Side chain changes in a minibinder against a MarR family regulator

An arginine stood out on one helix of the target, a DNA-binding MarR family transcriptional regulator from Burkholderiales. It offered both a positive charge and a long stem to pack against, with lysines, alanines and a methionine nearby and strands and loops beyond.

Target sequence: MLPKKPADFDPDDESPESAPLDQQVLLDLVGYNCRRAYITIMPLFEKRMAKFELRPVDFTVLSLLKANPSINQKRLSKAINVSPPNLATLLDRLEQRGLVMRQRNPQDRRSQVLVLTAAGMRMCVKAEKTASELELKATEALSESERAQLIALLQKIFMPDGRTPTP

Starting minibinder, 68 residues: MDDDMSDEEFEEFAYEFQEGLLAAYRAGLPEIADKLKAHFAEHIKDASPSKKEIAARIMEEYAERARQ

Co-folded model of the target and the binder:
């Protein structure tokens, strides 16, 4: 395994031991590496999504509504691991923006049906393309096959039988 | 509204929206499907003629699929 690129020499670095930090135990941890990769990617995501005024969680909600039409709020709350009050606040903002409609389920009055409006669908399609292009740039150190393999390996951790987790 | 989408991108958006309409209709939510269809028409009211033709074709297809 090749080491990370050496840090650029900094003549103001007067550390007596200019050797790289020893972090081998951490670098052997999958969770730590996932956190480091996420921290590297997410600022690029936020910068590119600013034109849509979408936070990462807003994008996730729109994408799930697109793929799962008429999902109810309880199921969505569990899928994205967001508390019901926090999800309600998020959905209020999306509804005020005209991106989502909420309607009480006539067969279960304690449940709301969530659907994308035309404006919400259009924004979601554009945002998904932007996210895909951003991911390619953020992971340009990987070949296409390496990226696909990394995704597949990560999914084994949380989708061990190849199914998307359900609440 | 449609100046940042090609006709091919617009068609993709319109088909994705059609699937949402069908899902609402099949779930027994025809009033929601009608509201969504009306919102779609308003959303594209200023679209180019080519995009309006694409939309009309896809919405006519939706109407036929919903009757089946």
């Amino acid at each position: 395994m090749l080491p990370k690129k050496p840090a650029d020499f900094d003549p103001d670095d007067e550390s007596p031991e200019s050797a790289p930090l020893d972090q081998q135990v951490l670098l052997d941890l999958v969770g730590y590496n996932c956190r480091r990769a996420y921290i590297t990617i997410m600022p690029l995501f936020e910068k590119r999504m600013a034109k849509f005024e979408l936070r990462p969680v807003d994008f996730t909600v729109l994408s799930l509504l697109k793929a799962n039409p008429s999902i109810n709020q309880k199921r969505l709350s569990k899928a994205i691991n967001v508390s019901p009050p926090n999800l309600a606040t998020l959905l209020d903002r999306l509804e005020q923006r005209g991106l989502v409609m909420r309607q009480r389920n006539p067969q279960d009055r304690r449940s709301q049906v969530l659907v994308l409006t035309a404006a919400g669908m259009r924004m979601c399609v554009k945002a998904e393309k932007t996210a895909s292009e951003l991911e390619l740039k953020a992971t340009e150190a990987l070949s296409e096959s390496e990226r696909a393999q990394l995704i597949a390996l990560l999914q084994k951790i949380f989708m061990p039988d190849g199914r998307t987790p359900t609440p | 509204m449609d100046d940042d989408m090609s006709d091919e991108e617009f068609e993709e958006f319109a088909y994705e929206f059609q699937e949402g309409l069908l899902a609402a209709y099949r779930a027994g939510l025809p009033e929601i499907a009608d509201k969504l269809k009306a919102h779609f028409a308003e959303h594209i009211k200023d679209a180019s003629p080519s995009k309006k033709e694409i939309a009309a074709r896809i919405m006519e297809e939706y109407a036929e699929r919903a009757r089946q």

That arginine, the target's Arg122, met the binder's opening loop and first two helices. Each round made one change to the incumbent, the best binder so far. Nothing was measured in an experiment: all structures and binding effects were predicted by computation.

Round 1. Changing leucine 36 to serine was predicted to destabilize the complex. From the binder's second helix, Leu36 had rested against the target's strand residues Met101 and Val115. The variant could not be placed reliably, but a small polar serine would probably cover that greasy patch poorly.

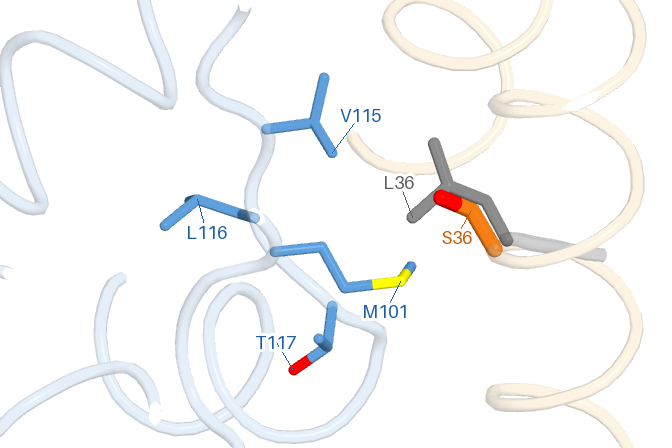
Leucine 36 (gray) to serine (orange), overlaid on the earlier pose, with the target's Met101 and Val115 among the residues in blue. In every panel, a dashed line is a polar contact in that particular model; the text counts only contacts that most of the models share.

Round 2. Predicted binding was weaker on changing aspartate 4 to asparagine. In the opening loop, Asp4 had formed salt bridges with the target's Arg122 and Lys126. No dependable structure emerged, but asparagine is similar in shape and neutral, which pointed to the lost charge.

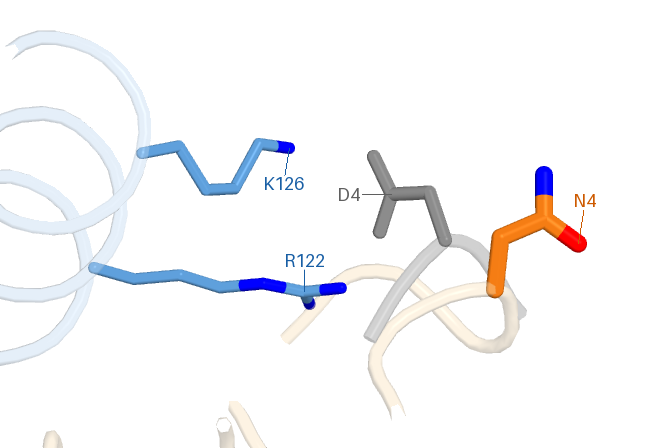
Aspartate 4 to asparagine, overlaid on the earlier pose beside the target's Arg122 and Lys126.

Round 3. Aspartate 4 to leucine was predicted to be harmful, and the binder's position was again uncertain. Like asparagine, leucine cannot pair with the charges of the target's Arg122 and Lys126, supporting the same explanation.

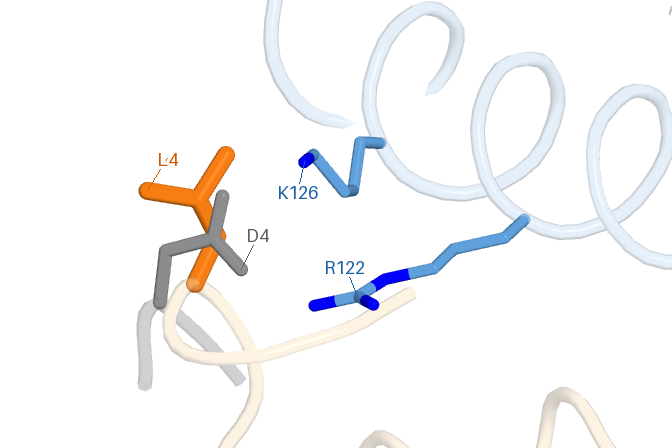
Aspartate 4 to leucine, overlaid on the earlier pose beside the target's Arg122 and Lys126.

Round 4. With phenylalanine 17 changed to tyrosine, the design was predicted to bind more weakly. Phe17, in the first helix, had lain against the target's Thr117, Ala118 and Met121. The variant's placement was unresolved; perhaps the added hydroxyl found neither room nor a partner.

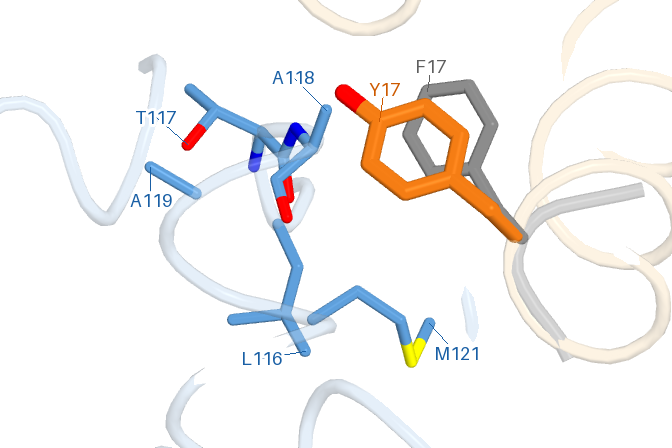
Phenylalanine 17 to tyrosine, overlaid on the earlier pose near the target's Thr117, Ala118 and Met121.

Round 5. Alanine 27 to glutamine was predicted to stabilize the complex. Ala27, in the first helix, had made no lasting contact. The longer, polar glutamine reached a target loop and hydrogen-bonded to Ser70 and the backbone of Pro69, a likely source of the gain. This design became the incumbent.

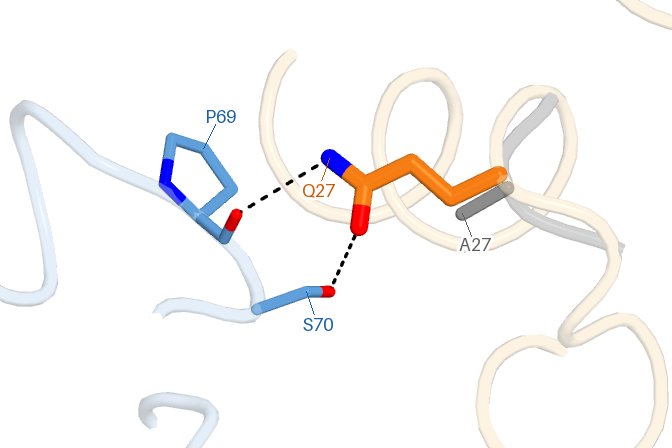
Alanine 27 to glutamine, with the target's Pro69 and Ser70.

Round 6. Glutamate 31 to asparagine, in the second helix, made predicted binding weaker. Both side chains only grazed the target's Gln103. The backbone of the binder's Ile32 gained a hydrogen bond to that glutamine, while its Glu12 left the target's Val125. These shifts offered no clear explanation.

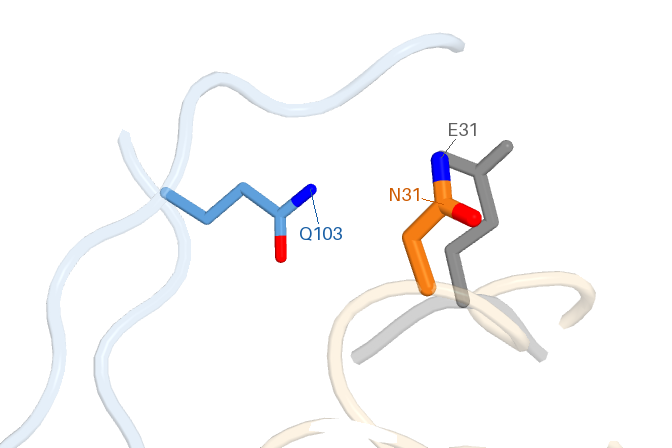
Glutamate 31 to asparagine, with the target's Gln103.

Round 7. Histidine 43 to tyrosine, also in the second helix, was predicted to be harmful. Tyrosine kept histidine's contacts with the target's Ala118 and Ala119 and added packing and a hydrogen bond with Arg122. However, the binder's Met1 came away from Arg122 and its Phe40 from Ala118, so the larger ring may have unsettled its surroundings.

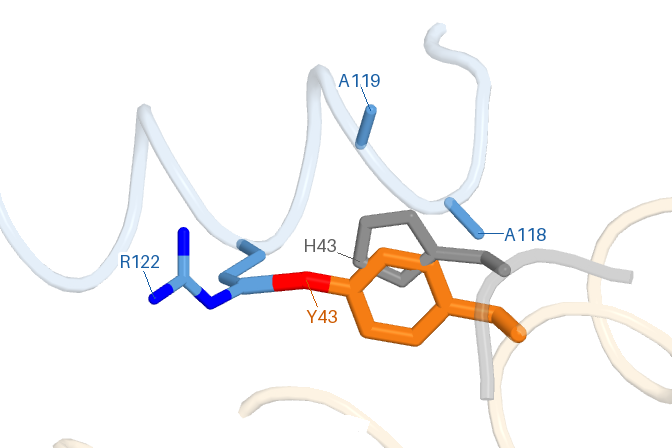
Histidine 43 to tyrosine, with the target's Ala118, Ala119 and Arg122.

Round 8. Alanine 23 to tryptophan was predicted to destabilize the complex severely. Ala23 had sat where the first helix met the target's Pro69. The variant gave no trustworthy arrangement, plausibly because a double ring could not fit a space suited to a methyl group.

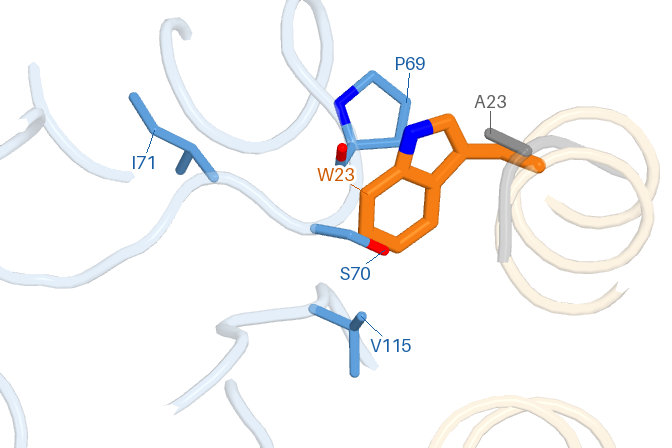
Alanine 23 to tryptophan, overlaid on the earlier pose near the target's Pro69, Ser70, Ile71 and Val115.

Round 9. With glutamate 16 changed to alanine, the design was predicted to bind more tightly. This first-helix position lost its salt bridge to the target's Lys66 but still touched that lysine and Met121. The binder's Glu12 took over the bridge, and its Met5 and Glu9 settled against the target's Val125 and Lys129, respectively, although its Phe40 loosened from Ala118. The smaller side chain may have let the helix seat better. The change was carried forward.

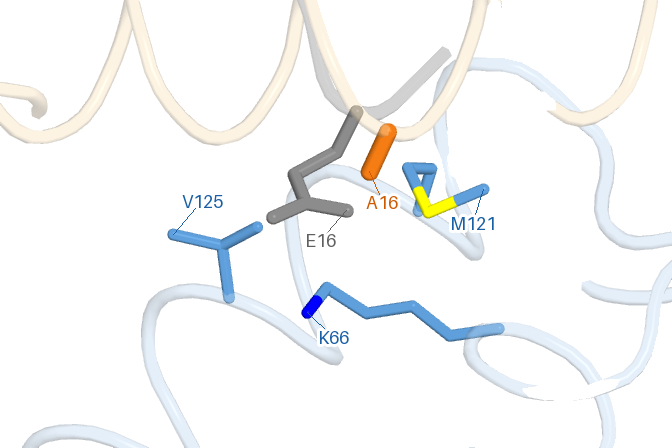
Glutamate 16 to alanine, with the target's Lys66, Met121 and Val125.

Round 10. Phenylalanine 40 to histidine, in the second helix, left predicted binding far weaker. Histidine pressed against the target's Ala118, which Phe40 had only brushed, but the binder's Phe17 lost its hold on the target's Thr117 and Met121. A more polar ring may have disturbed the hydrophobic packing that positioned Phe17.

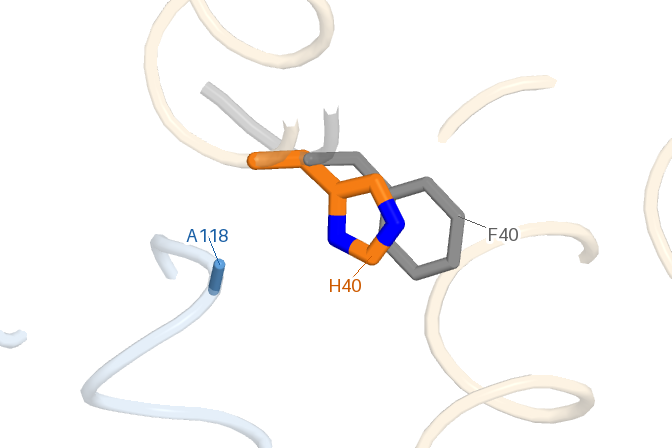
Phenylalanine 40 to histidine, with the target's Ala118.

Round 11. Histidine 43 to tyrosine, now in the incumbent carrying Ala16, was again predicted to be harmful. Tyrosine retained contact with the target's Ala118 and reached Arg122, as did the binder's Asp2. These added contacts did not account for the result.

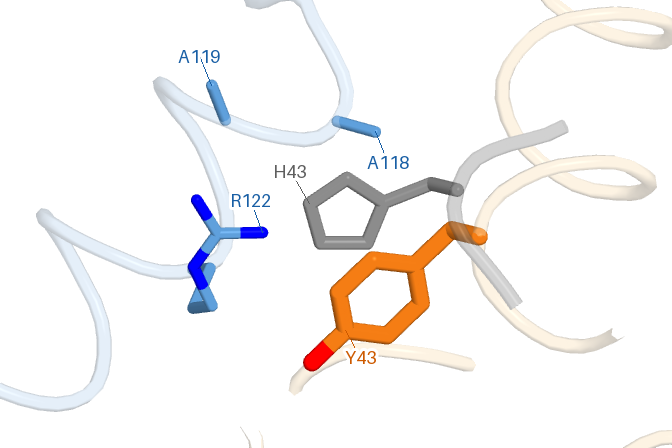
Histidine 43 to tyrosine, beside the target's Ala118, Ala119 and Arg122.

Round 12. Changing phenylalanine 13 to tyrosine was predicted to destabilize the complex. From the first helix, Phe13 had covered the target's Ala118, Met121 and Arg122. Tyrosine exchanged the Ala118 packing for a hydrogen bond to its backbone, and the binder's Phe40 regained that alanine. Meanwhile the binder's Glu12 left the target's Lys66 and Val125, losses that may have outweighed its escape from the like-charged Glu128.

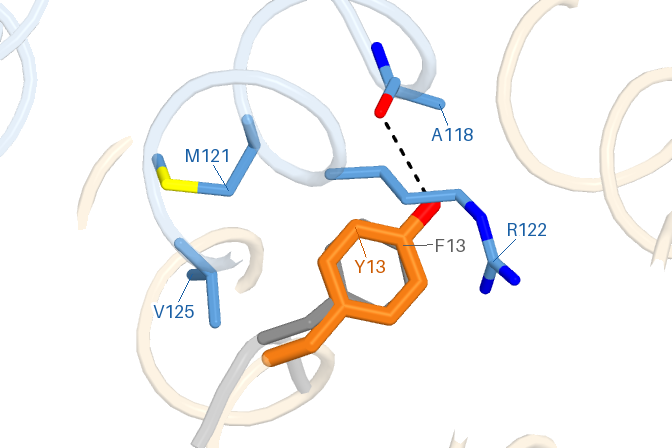
Phenylalanine 13 to tyrosine, with the target's Ala118, Met121, Arg122 and Val125.

Round 13. Predicted binding was far weaker after changing phenylalanine 13 to isoleucine. The shorter, branched side chain kept the target's Met121 and Arg122 but traded Ala118 for Val125. The binder's Phe40 returned to Ala118, while its Met5, Glu9 and Glu12 gave up their gains from round 9. Together with tyrosine, this suggested a preference for a flat, wholly nonpolar ring.

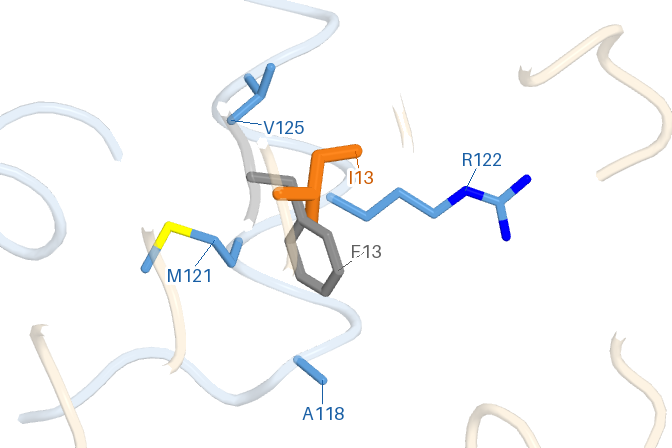
Phenylalanine 13 to isoleucine, with the target's Ala118, Met121, Arg122 and Val125.

Round 14. Alanine 24 to threonine, in the first helix, was predicted to be helpful. Alanine had scarcely reached the target's Ser70, whereas threonine, which carries a hydroxyl, hydrogen-bonded to it. The binder's Gln27 recovered a lapsed bond to the target's Pro69 backbone, and the backbone of its Gly28 bonded to the target's Gln107. Farther away, the binder's Glu12 switched its salt bridge from the target's Lys66 to Lys129, and its Met5 and Glu9 lost their packing against Val125 and Lys129. The polar network apparently more than compensated, and this design became the incumbent.

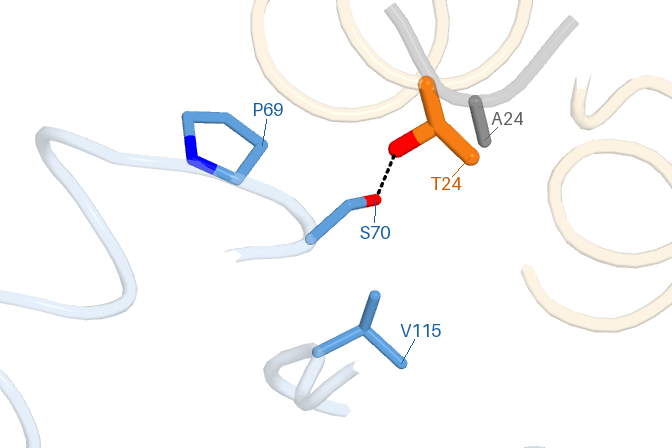
Alanine 24 to threonine, with the target's Pro69, Ser70 and Val115.

Round 15. Leucine 29 to glycine gave a design predicted to bind more weakly. In the loop between the helices, Leu29 had leaned on the target's Pro106, while glycine made no stable contact. The binder's Met1 and Ile32 picked up the target's Arg122 and Val113, but the hydrogen bonds gained in round 14 vanished. Leucine had probably steadied this region.

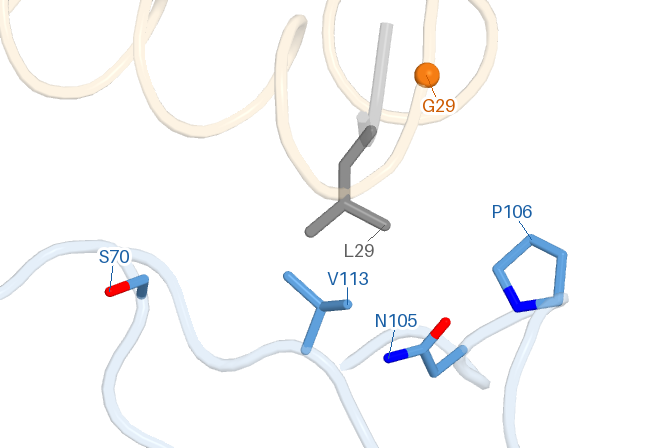
Leucine 29 to glycine, with the target's Ser70, Asn105, Pro106 and Val113.

Round 16. Phenylalanine 40 to leucine was predicted to be harmful. Both residues touched the target's Ala118. The binder gained packing through Met5, Glu9 and Leu29, but its Gly28 and Lys35 lost hydrogen bonds to the target's Gln107 and Gln103. Taken with histidine, this suggested that both ring shape and nonpolar character mattered.

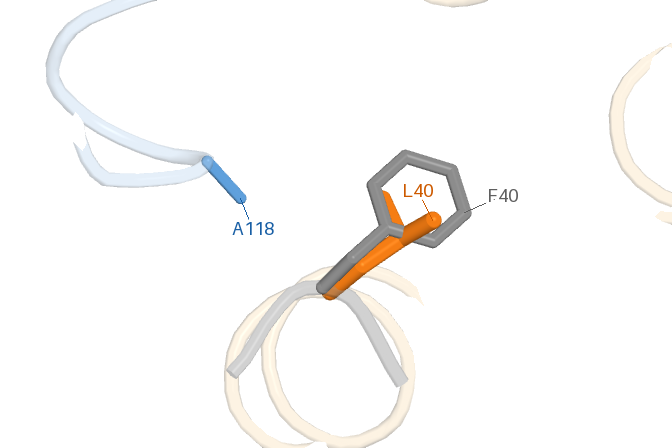
Phenylalanine 40 to leucine, with the target's Ala118.

Round 17. Histidine 43 to isoleucine was predicted to destabilize the complex greatly. In this incumbent, His43 had contacted the target's Ala118, Ala119 and Arg122 and hydrogen-bonded to the arginine. Isoleucine reached only Ala118. The binder's Thr24 and Gln27 also lost their hydrogen bonds, while its Met5, Glu9 and Glu12 reverted to their round 9 contacts. Histidine may have offered a compact, polar fit that neither isoleucine nor tyrosine could match.

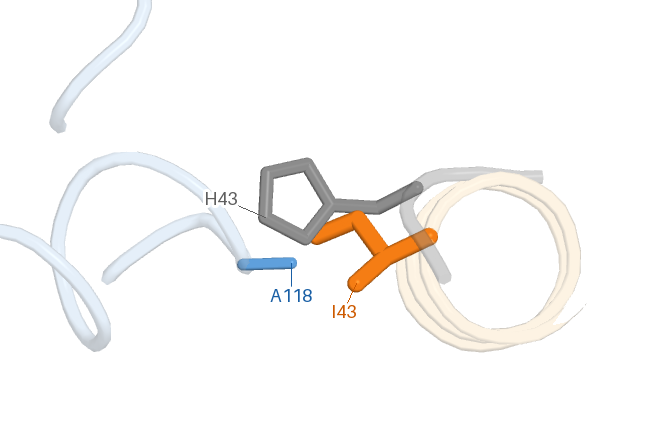
Histidine 43 to isoleucine, with the old binder overlaid on the new pose beside the target's Ala118.

The best design overall came from round 14 and combined alanine 27 to glutamine, glutamate 16 to alanine and alanine 24 to threonine. Its interface was modelled with confidence, and its predicted binding was far stronger than that of the start.

Final sequence: MDDDMSDEEFEEFAYAFQEGLLATYRQGLPEIADKLKAHFAEHIKDASPSKKEIAARIMEEYAERARQ

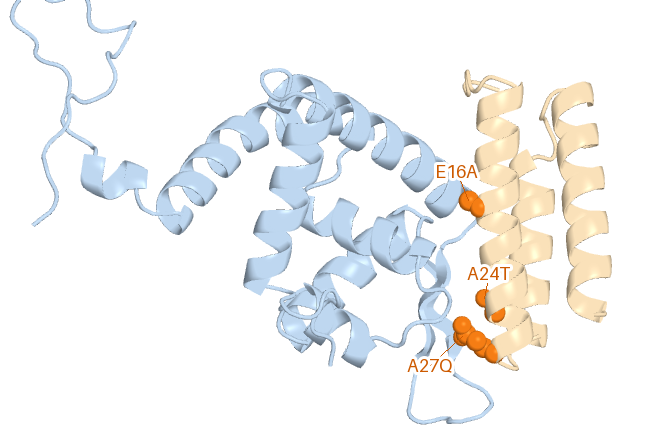
The whole final complex, with the target pale blue, the binder pale orange and side chains that differ from the start as orange spheres.

The predictions favored a binder with a hydrophobic center: phenylalanines at 13, 17 and 40 around the target's Ala118 and Met121, and leucine at 36 against its strands. Near the target's Arg122, they preferred histidine at 43 and, in the starting design, aspartate at 4, although the binder's Asp3 held that salt bridge in the final model. Facing the target's loops, they favored hydrogen-bonding side chains at 24 and 27, a small one at 23 and leucine at 29. Alanine did better than glutamate at 16.

The predictions argued against bulk at binder position 23, added polarity in the hydrophobic center, glycine at 29 and branched side chains in place of the rings at 13, 40 and 43. A new hydrogen bond was not enough on its own: it accompanied stronger predicted binding where an alanine had made little contact, but not where tyrosine replaced a ring already packed against the target.